The target is a universal stress protein, with the sequence: MYTILAPLDNDVDRATNQREFISELPSDPADVRIVLTHILEAAEREAPESMQRPDRVQTVKDVKADLEAEGYDVDVVEASTPPAEGILDLTNEVDSDLVVMGGRKRSPAGKALFGSVTQSVILDSEVPVVVAGDESRE

The starting nanobody, numbered sequentially rather than by an antibody scheme, is: QVQLQESGGGLVEAGGSLRLSCLGSGLFDDLYSTGWFRQAPGKEREFVASISRRGRNTNYADSVKGRFTISRDNAKNTVYLQMSSLKPEDTAVYYCAGLGRGSGRVWGQGTQVTVSS

Here is the predicted structure of the unmutated complex.
């Protein structure tokens, strides 16, 4: 069974980009396992714990429900901190074949499409990494 | 459900070797990974080593790297911890543990390892 790890944060647009990428894969959903995890981005880690938002869980719940409705086998597994190391460790622990990260929908002045966590995962991952950008302006 | 059963613990002299076994039953193949934790008296349980279900990936705590080797035999539903160059500070109860769906952790009952000088 092909296994995809999709780390999600609290950003609904990034989570949607990740879900849409998975939904548009040309594979039979029954042949694919999706492992979702929840991450704190670097900026969130510096914020007081009281600013951790419950909707962080909500993005995971919504993506899980949507993908299960499409027929995917979906699981949610916690990753350790700090986020980039946690994602890389989990990638190995669940034997992922692919990591799908969320990209920014738009960046100021066309600067970086993804933050430091995504950059670290790209550089250190032993499996392919996709950065899912905005879907379908067609 | 998954059940994990450790064996192979005992008393061994410093510098010696010991092999722990963890036999899985039930839905053992549903675990993402299986590995070992240990707990010395008065200390918190700590990670030792893990191996992924397909055996492709292994992880080790820094304190055991180069001395311990984790392996698995899927035909026997068994994960092994080969411990070499044992030190008195390796004395602990060793627990087999698995990572399952929903981050569920499954634990064995533990086996005592005692390293004498």
């Amino acid at each position: 069974m092909y296994t995809i790890l999709a780390p999600l944060d609290n950003d609904v647009d990034r989570a949607t980009n990740q879900r849409e990428f998975i939904s548009e894969l040309p594979s039979d959903p029954a042949d694919v396992r999706i492992v979702l995890t929840h991450i704190l981005e670097a900026a969130e880690r510096e914020a007081p714990e009281s600013m951790q938002r419950p909707d962080r869980v909500q993005t995971v719940k919504d993506v899980k429900a949507d993908l299960e409705a499409e027929g995917y086998d979906v699981d949610v597994v916690e990753a350790s901190t700090p986020p980039a190391e946690g994602i890389l460790d989990l990638t190995n622990e669940v034997d992922s074949d692919l990591v799908v990260m969320g990209g920014r929908k738009r960046s100021p002045a066309g600067k970086a499409l993804f933050g430091s966590v995504t950059q670290s995962v790209i550089l250190d991952s032993e499996v392919p990494v996709v950065v899912a950008g905005d879907e379908s302006r067609e | 459900q998954v059940q994990l059963q450790e064996s192979g613990g005992g008393l061994v002299e410093a510098g010696g070797s010991l092999r722990l076994s963890c036999l899985g039953s039930g839905l053992f193949d549903d675990l993402y990974s299986t590995g070992w934790f240990r707990q010395a008296p008065g200390k918190e349980r700590e990670f030792v080593a893990s191996i992924s279900r397909r055996g492709r990936n292994t992880n080790y705590a820094d304190s055991v790297k180069g001395r311990f080797t984790i392996s698995r035999d899927n035909a026997k539903n068994t994960v092994y911890l080969q411990m070499s160059s044992l030190k008195p500070e390796d004395t602990a109860v060793y627990y087999c543990a698995g990572l399952g769906r929903g981050s569920g952790r499954v634990w064995g009952q533990g086996t005592q390892v005692t390293v004498s000088s």

Every effect and structure described here comes from computational prediction, not from measurement.

Trial 1 makes R54L, N57D, G100S and G102E in the starting design, our initial reference, and is predicted to destabilize the complex greatly. No reliable binding arrangement emerges. In the reference, CDR2 residue R54 forms salt bridges with target D95 and D97, while N57 hydrogen bonds to target N92 and D95. In CDR3, G100 and G102 lie by target D75. Removing a positive charge and adding negative ones near these aspartates probably causes repulsion, though no single substitution can be blamed.

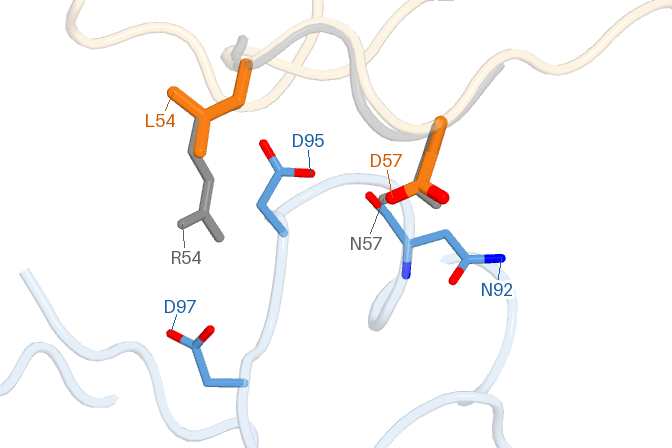
R54L and N57D on the reference pose near target N92, D95 and D97, with old side chains gray, new ones orange and target residues blue. Throughout, dashed lines are the polar contacts of just the one model drawn; the discussion ignores those that don't recur across predictions.

Trial 2, R101N in CDR3, is predicted to destabilize the complex. The arginine forms a salt bridge with target D73 and a hydrogen bond to the backbone of target V74. Asparagine still rests against target D75 and finds the backbone of V76, but the salt bridge goes, as do the original hydrogen bonds of binder G102 and S103. Arginine's reach and charge seem worth its proximity to the positive target R33.

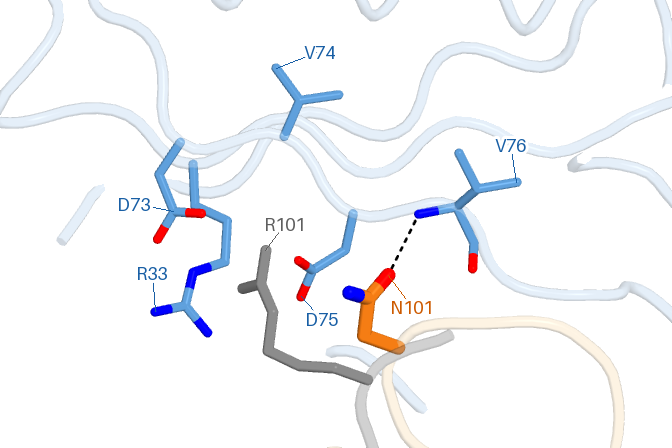
R101N with target R33, D73, V74, D75 and V76.

Trial 3 makes S33D in CDR1. Strong destabilization is predicted, and the binder's placement becomes uncertain. Serine hydrogen bonds to target E93, so aspartate would replace a small donor with a negative charge beside another carboxylate.

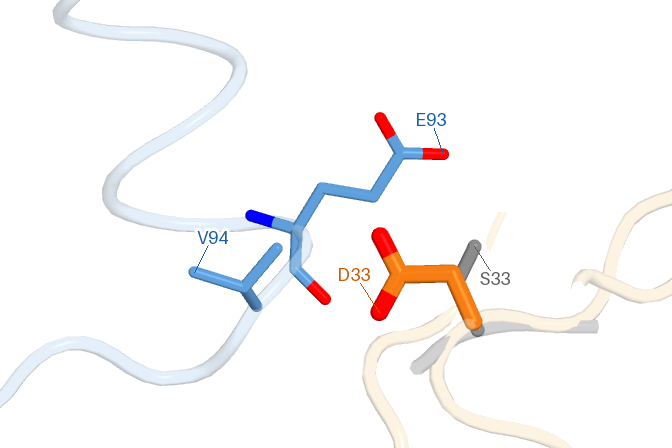
S33D on the reference pose, beside target E93 and V94.

Trial 4 pairs S33L with R56N and is predicted to destabilize the complex severely, leaving no dependable pose. Leucine is bulkier than serine and cannot hydrogen bond to target E93. In CDR2, asparagine cannot reproduce the salt bridges from R56 to target D95 and D97. Either loss could matter.

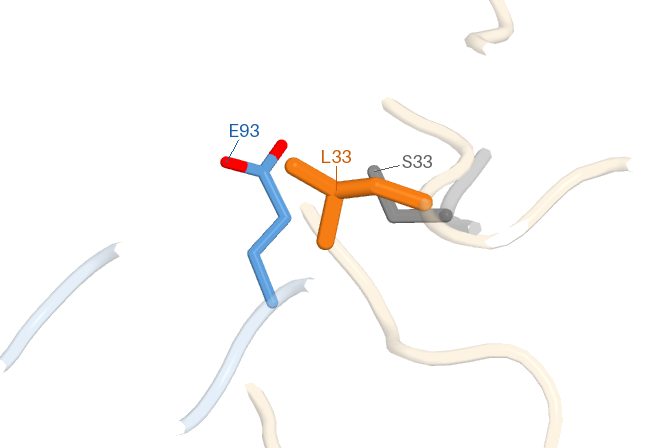
S33L on the reference pose, beside target E93.

In trial 5, R56S and L99I bring a large predicted destabilization. Again the binder has no clear placement. Serine lacks the charge and reach with which R56 engages target D95, S96 and D97. Isoleucine changes the branching of a CDR3 side chain that lies against target E93. The arginine is the larger chemical loss, but the effects are not separated.

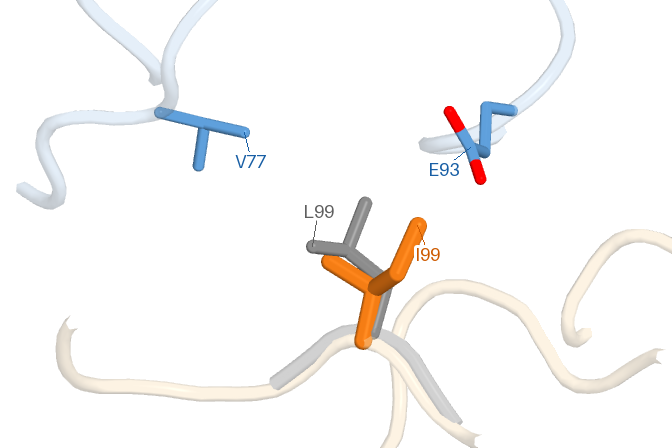
L99I on the reference pose, with target V77 and E93.

Trial 6 combines Y32K, S52M, R101K and S103D, which together are predicted to destabilize the complex greatly. The new contacts cannot be read with confidence. In the reference, Y32 of CDR1 covers target R33, V35, V77 and V94 and hydrogen bonds to D75. Lysine would put a charge on this largely nonpolar patch. Methionine also removes the S52 hydroxyl that bonds to target D95, R101K alters the partner of target D73, and S103D brings an acid toward target E78.

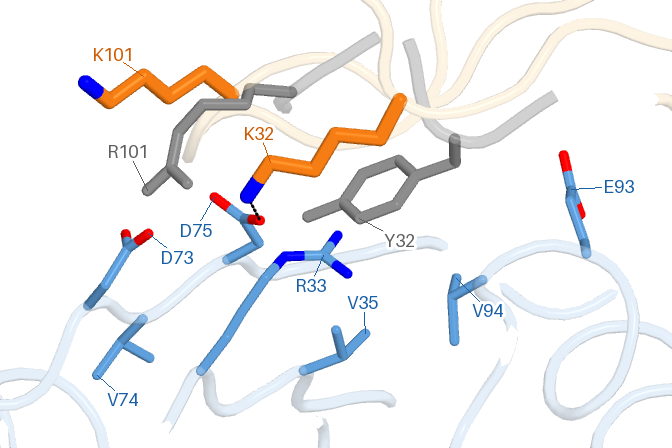
Y32K and R101K with target R33, V35, D73, D75 and V94.

Trial 7 makes R53Q and R54K in CDR2 and is predicted to stabilize the complex. Position 53 only grazes target D95, before and after. K54 keeps a hydrogen bond from its backbone to D95 but lacks the arginine's salt bridges, while binder S50 gains a hydrogen bond to target E93. These contacts do not clearly explain the gain. Both substitutions carry forward into the new reference.

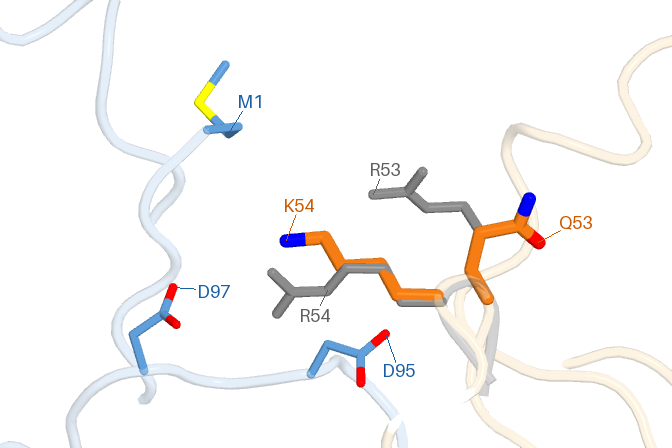
R53Q and R54K with target M1, D95 and D97.

For trial 8, S52I with S103K, the prediction is destabilization. Isoleucine trades the hydrogen bond to target D95 for nonpolar contact with V94. Lysine loses the serine's bond to the backbone of target E78 and only brushes that residue. The binder shifts, bringing its F37 against target D89 and E93 but breaking hydrogen bonds from its Y32, S33 and S50. The new packing apparently does not repay the lost polar contacts.

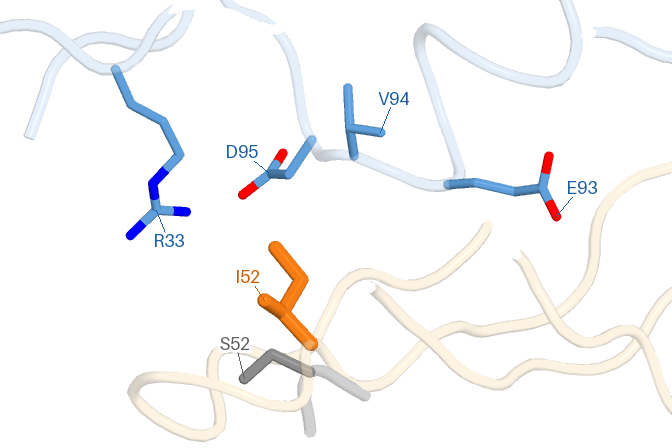
S52I with target R33, E93, V94 and D95, the earlier binder laid onto the new pose.

Trial 9, S33K, is predicted to destabilize the complex greatly. Lysine does form a salt bridge with target E93. However, binder Y32 loses contact with target V77, S50 loses its bond to E93, and N57 no longer packs against target N92. Since both aspartate and lysine fare badly here, size is a likelier constraint than charge alone. A salt bridge can cost more than it returns if it disturbs its neighbors.

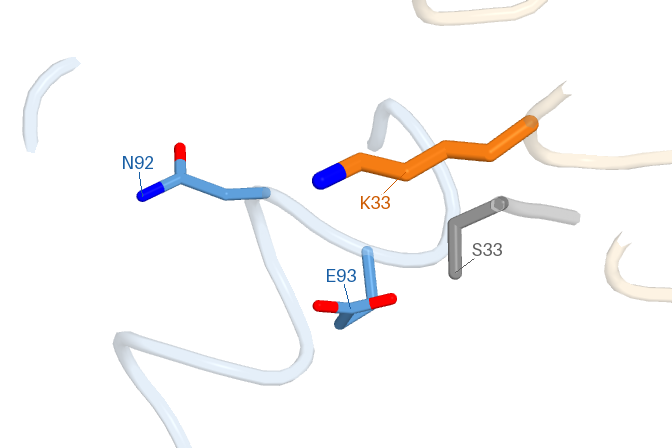
S33K with target N92 and E93.

Trial 10 makes N57F in CDR2, and the complex is predicted to be more stable. Asparagine's hydrogen bonds to target N92 and D95 disappear, but the ring lies against both residues and extends to target E126 and V127. Covering this broader surface, including a valine, plausibly outweighs hydrogen bonds that water could also supply. F57 joins the reference.

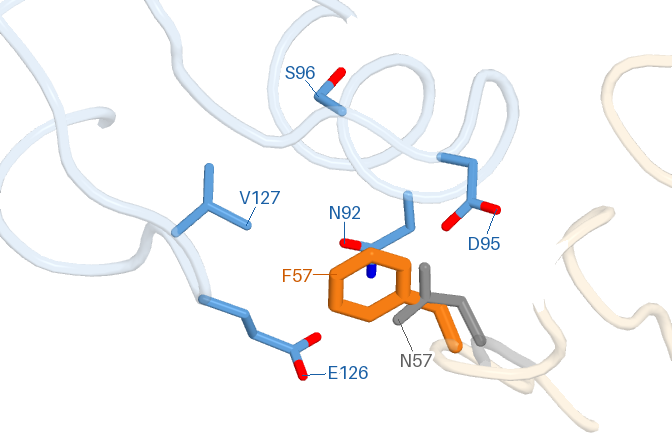
N57F with target N92, D95, S96, E126 and V127.

Trial 11 introduces S33R, K54R, F57Y and G102H, with a large predicted loss of stability. No convincing pose remains. In the current reference, K54 reaches the backbone of target M1 and forms a salt bridge with D97, and G102 bonds through its backbone to target D75. Arginine at 33 is a natural suspect, given the lysine result. Still, the change at 54, the added hydroxyl at 57 or the bulk at 102 may contribute.

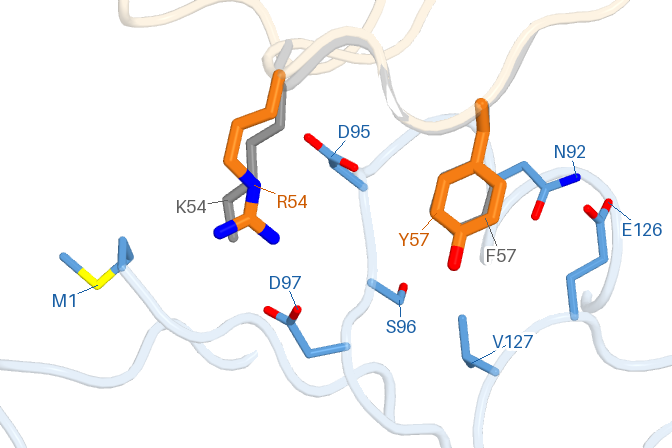
F57Y and K54R on the reference pose, with target M1, N92, D95, D97, E126 and V127.

Trial 12, D29S in CDR1, leaves predicted stability essentially unchanged. Neither side chain makes lasting contact with the target, which fits the lack of effect. The reference is kept.

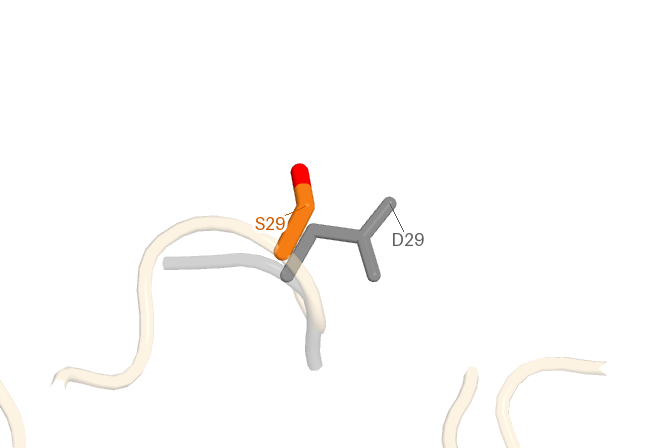
D29S, with no target residue near enough to draw.

Trial 13 makes Q53V and G102R and is predicted to destabilize the complex sharply. The binder finds no well-defined position. Q53 has little contact to lose, whereas G102 brings its backbone close to target D75. Every variant replacing this glycine so far has fared poorly, whatever the new charge. That suggests a need for little bulk or a flexible backbone, although other substitutions always accompany the change.

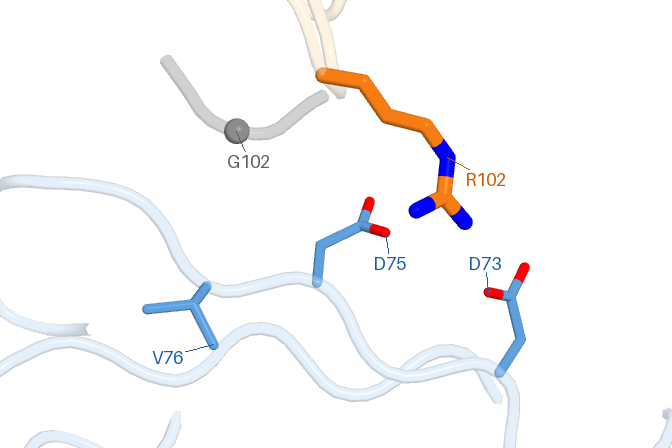
G102R with target D73, D75 and V76.

Trial 14, D30S, is predicted to have little effect on stability. This CDR1 position also stays clear of the target with either side chain, and the reference is again kept.

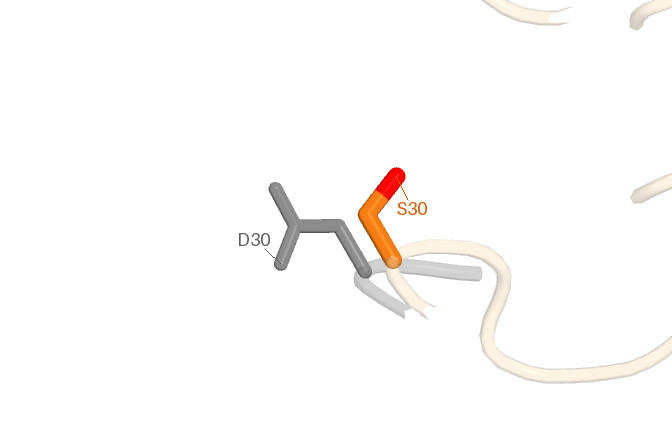
D30S, with no target residue near enough to draw.

In trial 15, Y32W and R56Q are predicted to destabilize the complex. Tryptophan keeps the hydrogen bond to target D75 and much of the packing, adding target T3 but losing V77. Glutamine gives up the arginine's salt bridges to target D95 and D97 and its bonds to the backbone of D95 and S96. Position 56 looks the likelier cause, though it is not tested alone.

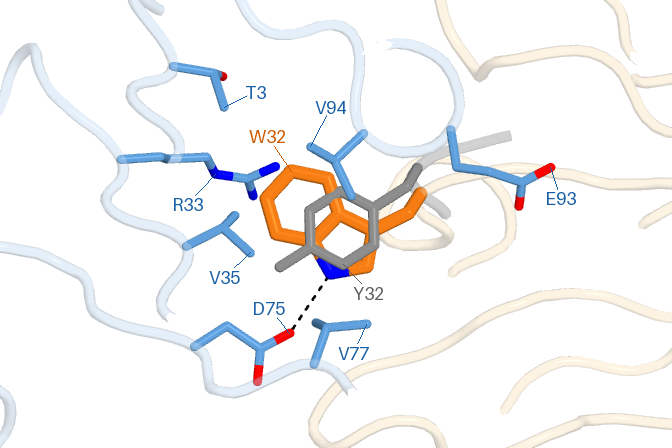
Y32W with target T3, R33, V35, D75, V77 and V94.

Trial 16 combines D29S, D30S, F57L and G104R and is predicted to stabilize the complex. Leucine covers the same target residues as phenylalanine: N92, D95, E126 and V127. Nearby, the backbone of binder T58 gains a hydrogen bond to target N92, while binder N59 and S33 bond to the backbones of target D89 and E93, respectively. Positions 29, 30 and 104 make no persistent contact. The smaller leucine may let CDR2 settle closer, and a more positive binder may suit this acidic surface, but neither explanation is isolated. All four substitutions are kept.

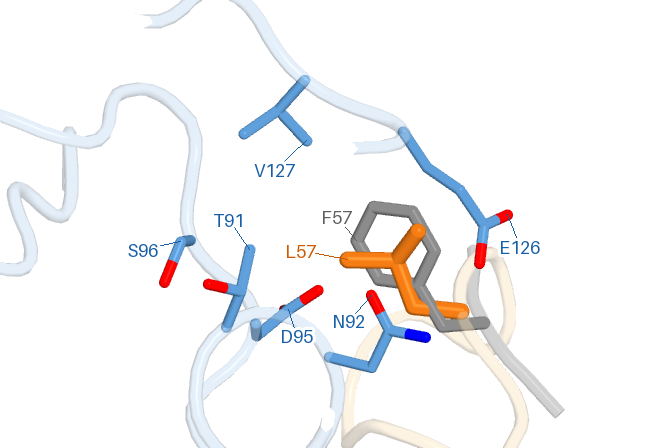
F57L with target T91, N92, D95, S96, E126 and V127.

The best design therefore carries D29S, D30S, R53Q, R54K, N57L and G104R. Its modelled interface is confident, and its complex is predicted to be far more stable than the starting one.

Its sequence is: QVQLQESGGGLVEAGGSLRLSCLGSGLFSSLYSTGWFRQAPGKEREFVASISQKGRLTNYADSVKGRFTISRDNAKNTVYLQMSSLKPEDTAVYYCAGLGRGSRRVWGQGTQVTVSS

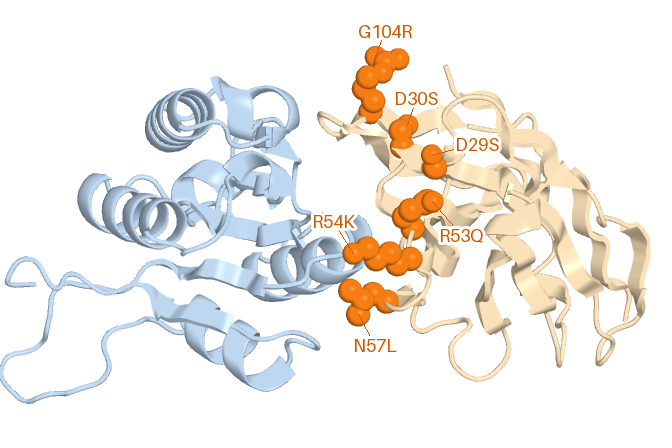
The final complex, with the target pale blue, the binder pale orange and side chains that differ from the start as orange spheres.

The predictions favor a binder that meets this target's acidic residues with well-placed positive charges: R101 at target D73, R56 at target D95 and D97 with K54 alongside, and, in the final model, R105 at target E93. They favor nonpolar packing at binder position 57, where phenylalanine or leucine reaches target V127, and support keeping the aromatic Y32 over target V35, V77 and V94. Between these contacts, small residues appear to suit best. The clearest case is binder S33 against target E93, with weaker evidence for S52 at target D95, G102 at D75 and S103 at E78.

The predictions argue against enlarging position 33, even to gain a salt bridge, against trading R56 or R101 for short neutral residues, and against pointing new acids at the target's carboxylates. Binder positions 29 and 30 accept serine, with little expected effect from either substitution alone.